# A nanobody against gluconokinase

Gluconokinase is an enzyme that phosphorylates gluconate, and this one comes from Actinomycetota. The site combines an alanine-rich helical patch, edged by aspartates, with neighbouring loops and helices.

Target sequence: MPVVIVVMGATGTGKSTLAAALATSLAWEFQEGDDLHPASNIAKMAAGEALSDDDREPWLDRISAWIETRLQTQLPAVITCSALKRQYRDRLAAAGVAFVHLNPDRETIANRLAQRTGHFMDASLLESQLELLEPLASDEVGLVVDGNEQTGPLAASVIGRLGLTVKR

Starting nanobody (VHH): QVQLQESGGGLVQAGGSLRLSCAASGSSISSFIVGWYRQAPGKQRELVAVIYSRITWYADSVKGRFTISRDNAKNTVYLQMDSLRPEDTAVYYCNANPPGLVDNRYWGQGTQVTVSS

In silico complex, binder last:
């Protein structure tokens, strides 16, 4: 049974909403993975610049260290991280870690982003995010879930499929 | 869509303080990367402070004097500017961007800060 759940997916998929619902239902800690960015990454993102692999290294190091602490102390938790590429997931993978890939279809992503921004997303930008996504491989420990479902039923499904029990 | 309105600018003597506000409507500010920029006459717009999630960033020119903060209940981001100097004179703009989306940037109309010697 996992000790750490990593909720992953592209921007606009609802990762934080699902992760918070999971943490609440399990009575586990919730950590927003973006909270672990170095400040220079936040400045770069604010300027509209994409992060390089070099920019991501210290961020992934901090997430990996945070996960390792949870595994060593057996204090279960849910963390968000886009983790779109296998190489990023390999940095986070360990015994006791399970990935939950929140995967809504393109139309749902576009609609959610339009609601946040107030206008329809450029299709080429959405395509570039989806092209970065490397699906969970069969040798990876995790689930792909239908991100079109409502958060409550979706969280219950994840908990059941991971063999976990809702805390009363 | 998010709409941003800056306020709190004005004329202040060197060494003084001002607090700028960036009030958002249309969407929750808590899910955006929010930056304060400034543009002095004849110069390029420069990023001075950013807040996202629990992380803040400051340009070296303002570090230790400016403080960015967010009040989610008021849907507002603040820039507290202390120990103001004449070189801080500029129009200040707030900007909001969802993480990972570079072409959905929202700007306010700006607020003038003038620091007299």
């Amino acid at each position: 049974m996992p000790v750490v759940i990593v909720v992953m997916g592209a921007t606009g998929t609802g990762k934080s909403t699902l992760a918070a619902a999971l943490a609440t239902s399990l009575a586990w800690e919730f950590q927003e993975g973006d909270d672990l960015h170095p400040a220079s990454n936040i400045a770069k993102m604010a300027a509209g610049e994409a992060l390089s692999d070099d920019d991501r290294e210290p961020w992934l190091d901090r997430i990996s260290a945070w996960i390792e602490t949870r595994l060593q102390t057996q204090l279960p938790a849910v963390i968000t991280c886009s983790a779109l590429k296998r190489q990023y997931r390999d940095r986070l993978a360990a015994a006791g870690v399970a990935f939950v890939h929140l995967n809504p279809d393109r139309e749902t992503i576009a609609n959610r982003l339009a609601q946040r921004t107030g206008h329809f997303m450029d299709a080429s930008l959405l395509e570039s995010q989806l092209e970065l996504l490397e699906p969970l491989a069969s040798d990876e420990v995790g689930l792909v879930v239908d991100g079109n479902e409502q958060t409550g039923p979706l969280a219950a499904s994840v908990i059941g499929r991971l063999g976990l029990t809702v805390k009363r | 869509q998010v709409q941003l309105q800056e306020s709190g600018g004005g004329l202040v003597q060197a060494g003084g303080s001002l607090r700028l506000s960036c009030a958002a409507s249309g969407s929750s500010i808590s899910s955006f990367i929010v930056g304060w920029y400034r543009q002095a006459p004849g110069k390029q717009r420069e990023l001075v402070a950013v807040i996202y999630s629990r992380i803040t960033w400051y340009a070296d020119s303002v570090k230790g004097r400016f403080t960015i903060s967010r009040d989610n209940a008021k849907n507002t981001v603040y820039l507290q500017m202390d120990s103001l100097r004449p070189e801080d004179t500029a129009v200040y703009y707030c900007n909001a961007n969802p993480p990972g989306l570079v072409d959905n940037r929202y700007w306010g109309q700006g607020t003038q800060v003038t620091v007299s010697s």

All structures and binding effects here are computed, and none is measured. Numbering is sequential along each chain and follows no antibody scheme. Residues belong to the nanobody unless assigned to the target. Each candidate is made from and compared with the template, the best design so far, which changes only where stated.

## CDR2 and the helical patch

What does S27R/I55P do to the starting design?

Prediction: Binding is expected to be much weaker. In the template, I55 rests against target D35, H37, A39 and I42, while S27 only grazes target R116. The candidate cannot be placed reliably. Proline may distort CDR2, though the arginine could also contribute.

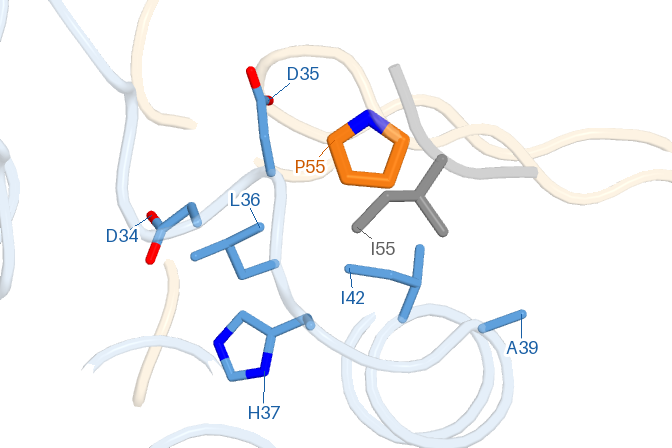
I55P beside target D35, H37, A39 and I42, with the old side chain gray, the new one orange and target residues blue. Only one of the repeated predictions is pictured each time, with dashes for its possible hydrogen bonds; only those that persist from model to model count as bonds in the text.

How does S31D/V50W fare?

Prediction: The modelled interaction gets much weaker, leaving no dependable pose. V50 normally sits against target I42 and A46, where tryptophan may be too bulky. S31 has no lasting contact, but the effect of its new charge cannot be separated out.

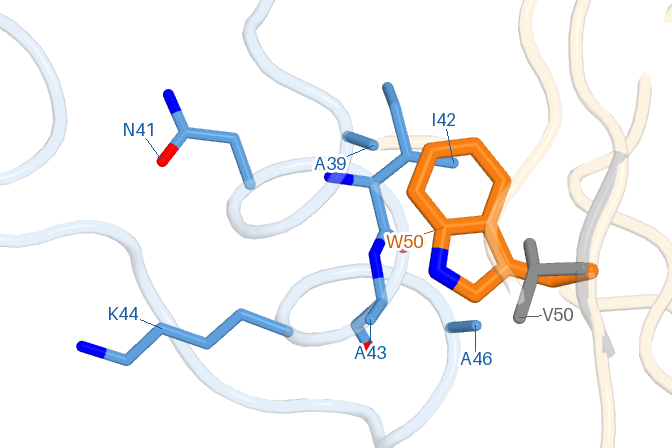
V50W laid onto the template's pose, near target I42, A43 and A46.

What follows from I55P/G100Q?

Prediction: Predicted affinity is lower. P55 keeps target D35 and I42 but loses target H37 and A39. Position 100 trades a backbone hydrogen bond to target Q129 for a hydrogen bond to target T11. Meanwhile, R54 loses its salt bridge and backbone hydrogen bond to target D35, and P99 its bond to target T11, suggesting that both loops are disturbed.

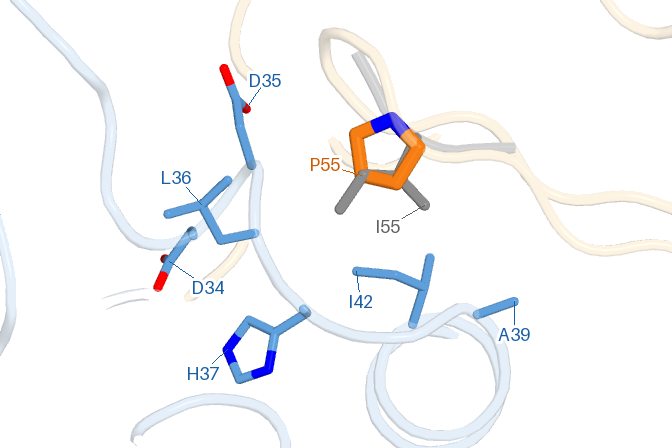
I55P with target D35, H37, A39 and I42.

## The CDR3 tip and neighbouring loops

What happens with L101P alone?

Prediction: Predicted binding is weaker. L101 lies against target T11, M121, L125 and Q129, whereas the candidate's placement is uncertain. Proline restricts the backbone, which may not suit this version of CDR3.

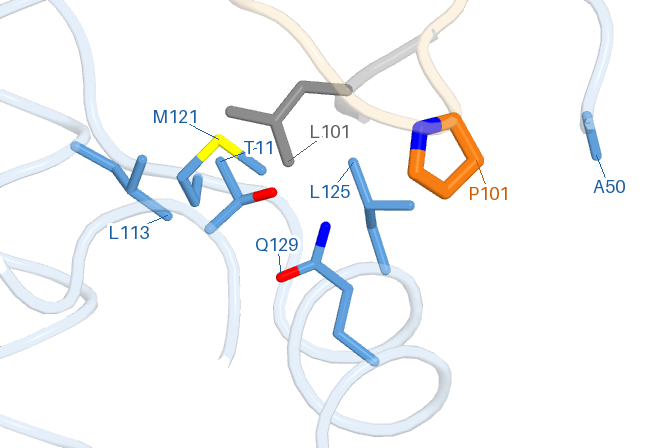
L101P laid onto the template's pose, near target T11, M121, L125 and Q129.

How does Y52N/D103K/R105P compare?

Prediction: This candidate has much lower predicted affinity. In the template, Y52 hydrogen-bonds to target D34 and leans on target I42, R105 bonds to the backbone of target A46, and D103 skims target M121 and L125. No trustworthy pose emerges, but losing both the aromatic ring and the arginine's reach is plausibly costly.

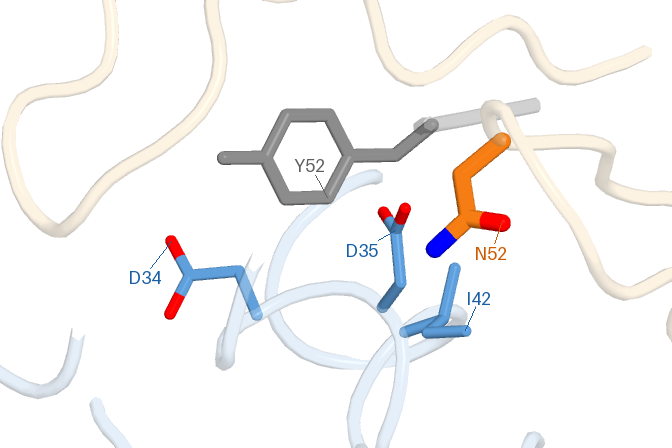
Y52N with target D34, D35 and I42.

What is the effect of F32L/L101G?

Prediction: The modelled interaction gets stronger, and this candidate becomes the template. Neither residue at position 32 holds a steady target contact, and G101 gives up the leucine's packing against target T11, M121, L125 and Q129. The contacts do not explain the gain.

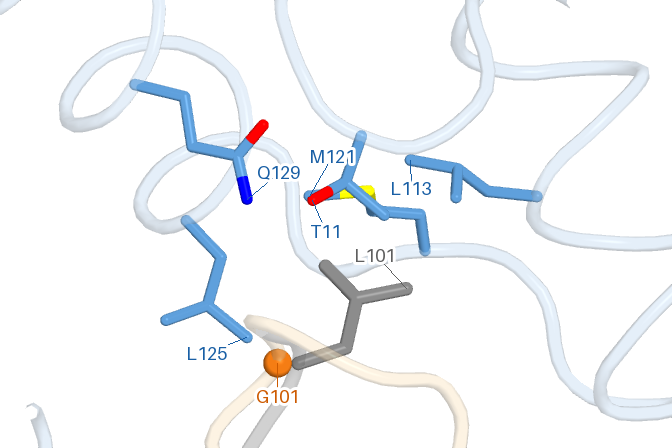
L101G with target T11, M121, L125 and Q129.

## Across the three binding loops

Where does L32G/V50I/R54L lead?

Prediction: Predicted binding is much weaker, and the pose is unresolved. In the template, V50 meets target I42 and A46, and R54 meets target D35. Isoleucine may crowd the helix, leucine cannot complement an aspartate's charge, and glycine may loosen CDR1. Any of these could matter.

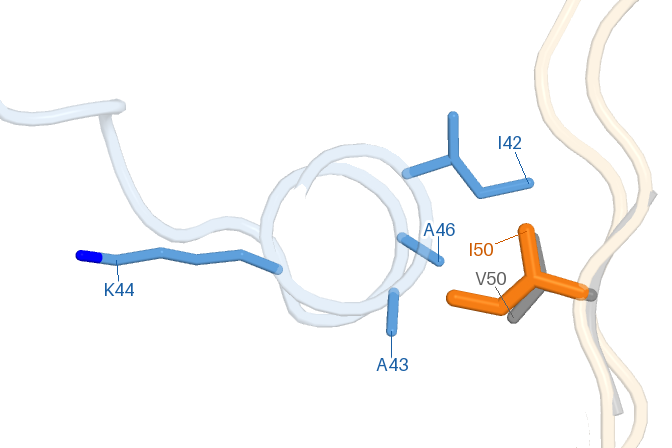
V50I laid onto the template's pose, near target I42, A43 and A46.

What does P99L/G101P do?

Prediction: Affinity is predicted to be lower. P99's backbone hydrogen bond to target T11 disappears, and L99 merely brushes target T11 and R116. P101 finds target A50, which apparently does not compensate.

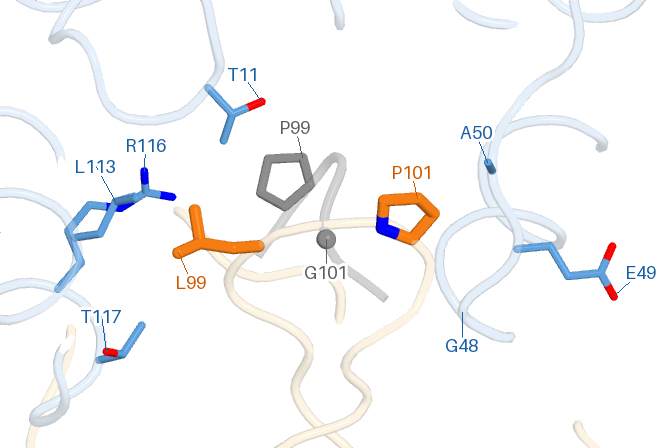
P99L/G101P near target T11, A50 and R116, with the old binder laid onto the new pose.

How does Y52R/P98Y/Y106S fare?

Prediction: The modelled interaction gets far weaker. R52 replaces the tyrosine's hydrogen bond to target D34 with a salt bridge, Y98 reaches target R116 and T117, and N97 bonds to the backbone of target M45. However, the pose shifts, position 52 leaves target M45, and P99 loses its bond to target T11. Position 106 has no steady contact either way. New contacts need not add up to a better fit.

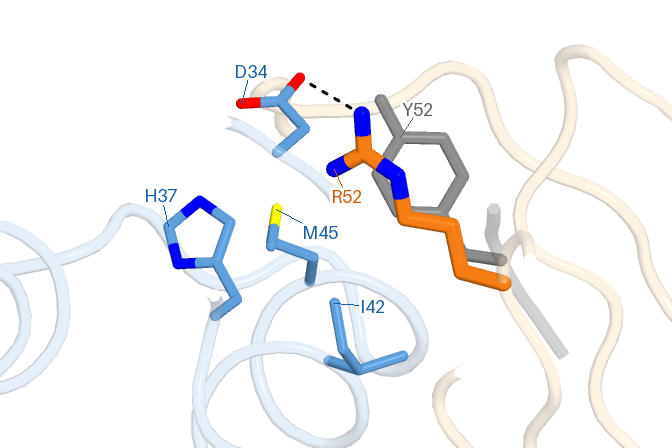
Y52R with target D34, I42 and M45.

What comes of S27F/L32W?

Prediction: Predicted affinity is about the same, so the template stays. Neither original residue engages the target consistently. W32 now rests on target R116 and F27 grazes it, suggesting that aromatic bulk at this edge offers little net benefit.

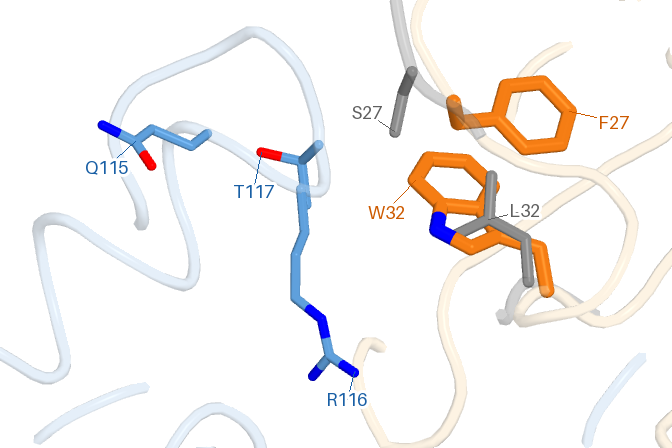
S27F/L32W with target Q115, R116 and T117.

What happens with I33T/R54K?

Prediction: Much weaker binding is predicted, with no reliable pose. The template's I33 lies against target M45 and A46, a nonpolar surface that threonine may suit poorly. Lysine keeps the positive charge of R54, which touches target D35, but its different shape could also count.

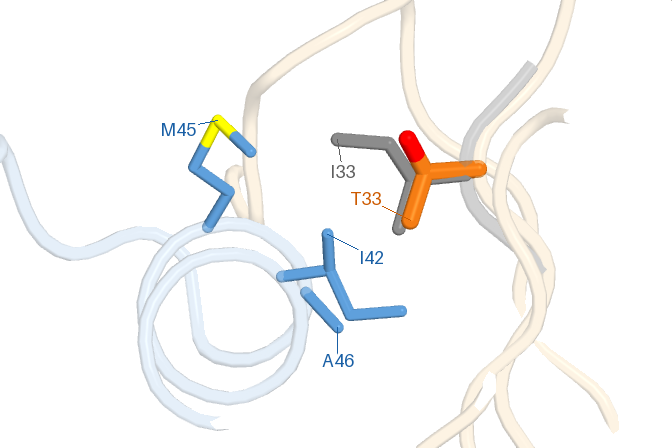
I33T laid onto the template's pose, near target I42, M45 and A46.

How does L32F/Y106F compare?

Prediction: The modelled interaction gets weaker. Both positions gain contacts, F32 with target T117 and F106 with target H119, but P99 loses its backbone hydrogen bond to target T11. That loss may outweigh the added packing.

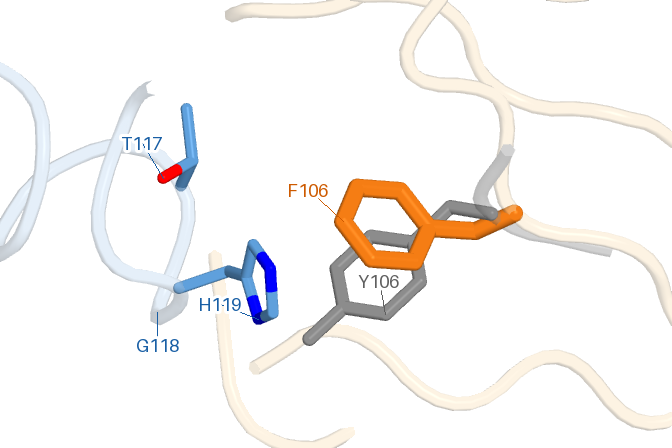
Y106F with target T117, G118 and H119.

What is the effect of V50I/P99A?

Prediction: Predicted affinity is far lower, and the candidate has no convincing placement. The mutations affect both V50's packing against target I42 and A46 and the proline whose backbone bonds to target T11. Every enlargement of V50 so far accompanies a large predicted loss, hinting at a tight space, although none is tested alone.

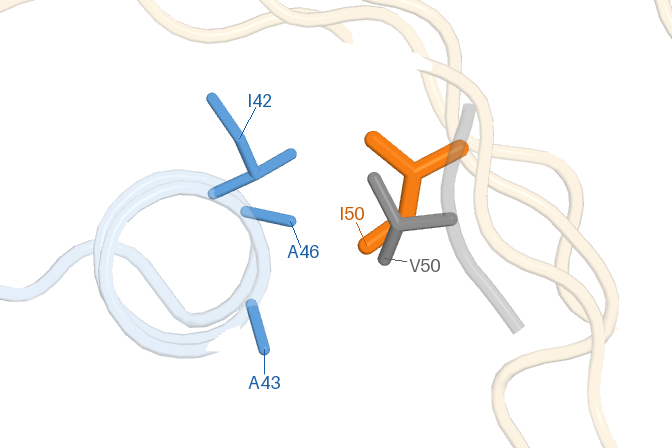
V50I with target I42, A43 and A46.

## CDR3 around target T11

What follows from N97F/P99L/G100D?

Prediction: Predicted binding is stronger, and all three mutations enter the template. F97 settles against target M45 and A46, which N97 only skims. L99 gives up the backbone bond to target T11 and lies against target D34, H37 and M45. D100 now hydrogen-bonds to target T11, replacing glycine's backbone bond to target Q129. The packing of I33, L47 and V50 adjusts too. P99L also appears in an earlier losing candidate, so its value may depend on its neighbours.

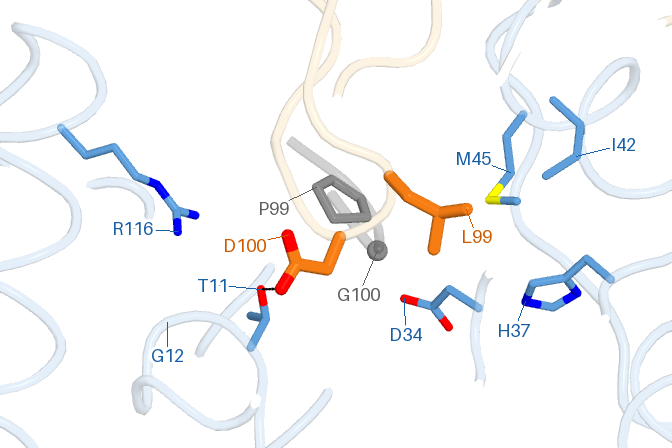
P99L/G100D with target T11, D34, H37 and M45.

What does T56I/G101L do?

Prediction: Predicted affinity is higher, making this the new template. G101 only brushes target L125, whereas L101 fits against target T11, M121 and Q129. Position 56 stays in marginal contact with target A39. The restored leucine is the likelier contributor, though it is not isolated.

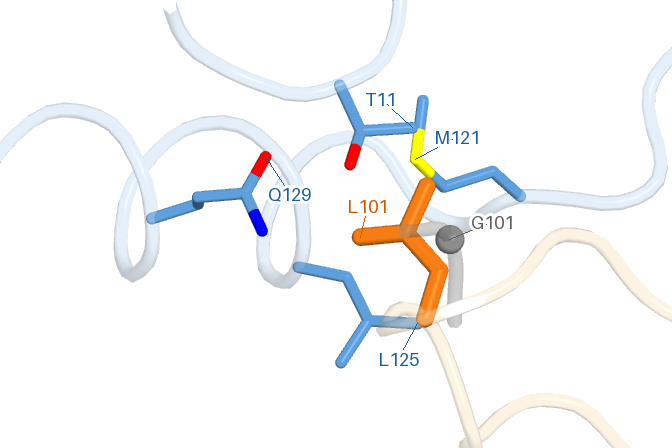
G101L near target T11, M121, L125 and Q129, with the old binder laid onto the new pose.

How does L101P fare on this template?

Prediction: The modelled interaction gets stronger, and the proline is carried forward. P101 keeps target M121 and Q129 and exchanges target T11 for target L125. D100 gains a backbone hydrogen bond to target T11 and contact with target M45, and D103 bonds to the backbone of target D122, although F97 leaves target A46. The same mutation lowers predicted affinity in the starting design, so proline's rigidity may help only when the surrounding sequence favors a matching loop shape.

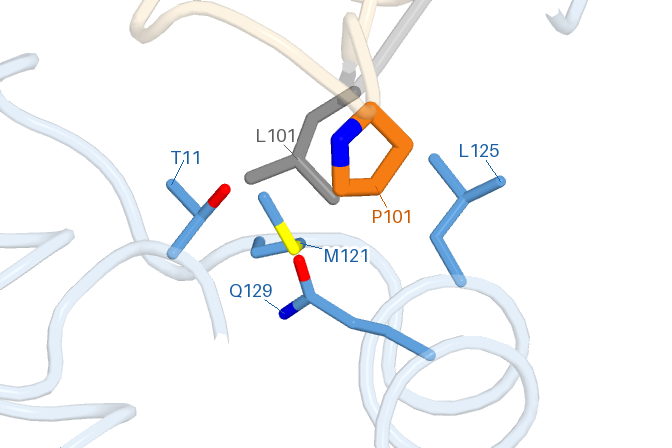
L101P with target T11, M121, L125 and Q129.

Where does S31A/P101S/R105H lead?

Prediction: Binding is predicted to be weaker. S101 retains only a glancing contact with target L125. H105 loses the arginine's bond to the backbone of target F120 and its packing against target D122, while A31 loses a faint touch on target R116. Q1, V2 and S27 also give up contacts with target G118, T117 and Q115, respectively. F97's renewed packing against target M45 and A46 seems insufficient to compensate.

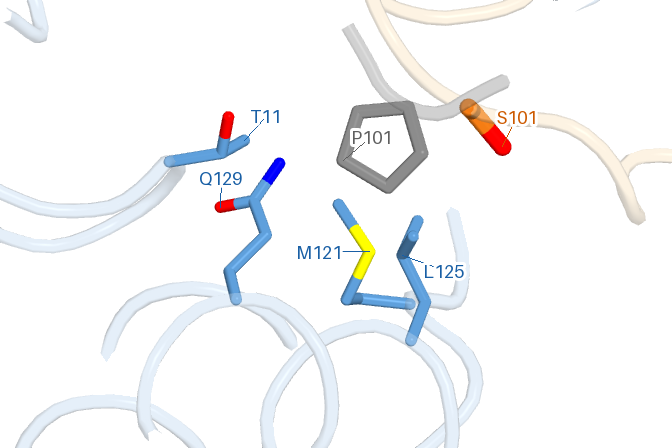
P101S with target M121, L125 and Q129.

What comes of Y52F/L99F/R105K?

Prediction: The candidate's predicted affinity is lower. F52 keeps target D34 and I42, and F99 adds target H37 and I42 to the leucine's contacts. K105 forms a salt bridge with target D122 but loses the hydrogen bond to the backbone of target F120. That loss, or crowding by F99, may be responsible.

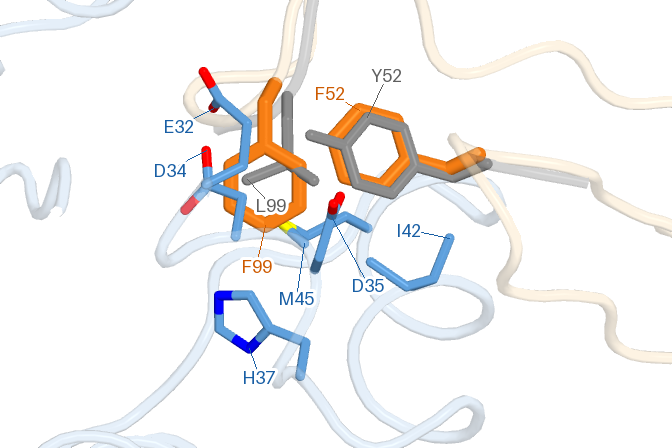
Y52F/L99F with target D34, H37, I42 and M45.

## The whole interface

The best design carries F32L/T56I/N97F/P99L/G100D/L101P. Its predicted binding is much stronger than the starting design's, and its interface is modelled with confidence.

Final sequence: QVQLQESGGGLVQAGGSLRLSCAASGSSISSLIVGWYRQAPGKQRELVAVIYSRIIWYADSVKGRFTISRDNAKNTVYLQMDSLRPEDTAVYYCNAFPLDPVDNRYWGQGTQVTVSS

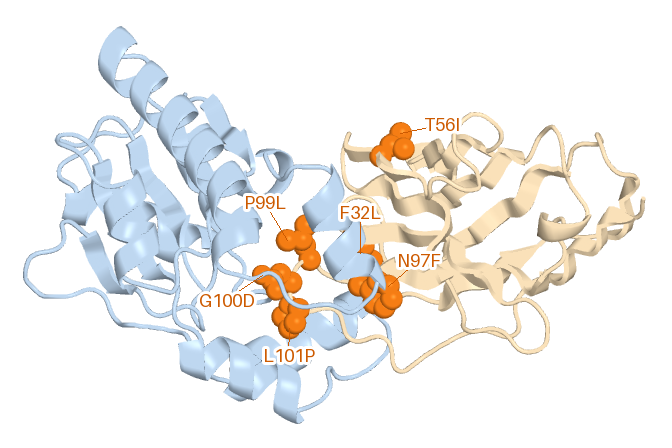
The final complex, with the target pale blue, the binder pale orange and side chains that differ from the start as orange spheres.

On the helical patch, the predictions favor hydrophobic side chains of fitting size. I33, L47, V50, Y52, I55 and W57 cover the surface around target A39, I42, A43 and A46. S53 adds a hydrogen bond to target D35, and Y37 one to the backbone of target A46.

In CDR3, they favor backbone hydrogen bonds to target T11, supplied here by L99 and D100. The preferred side chains are leucine at 99 against target M45, aspartate at 100 paired with target R56 and, in this remodelled loop, proline at 101 against target M121 and L125. D103 and R105 provide polar groups for the target backbone at D122 and F120.

The predictions argue against proline at 55, larger residues at 50, threonine at 33, and replacing Y52 or R105, although all of this evidence comes from combined mutations. They also give little reason to add aromatic bulk at the rim, especially at the cost of hydrogen bonding to target T11.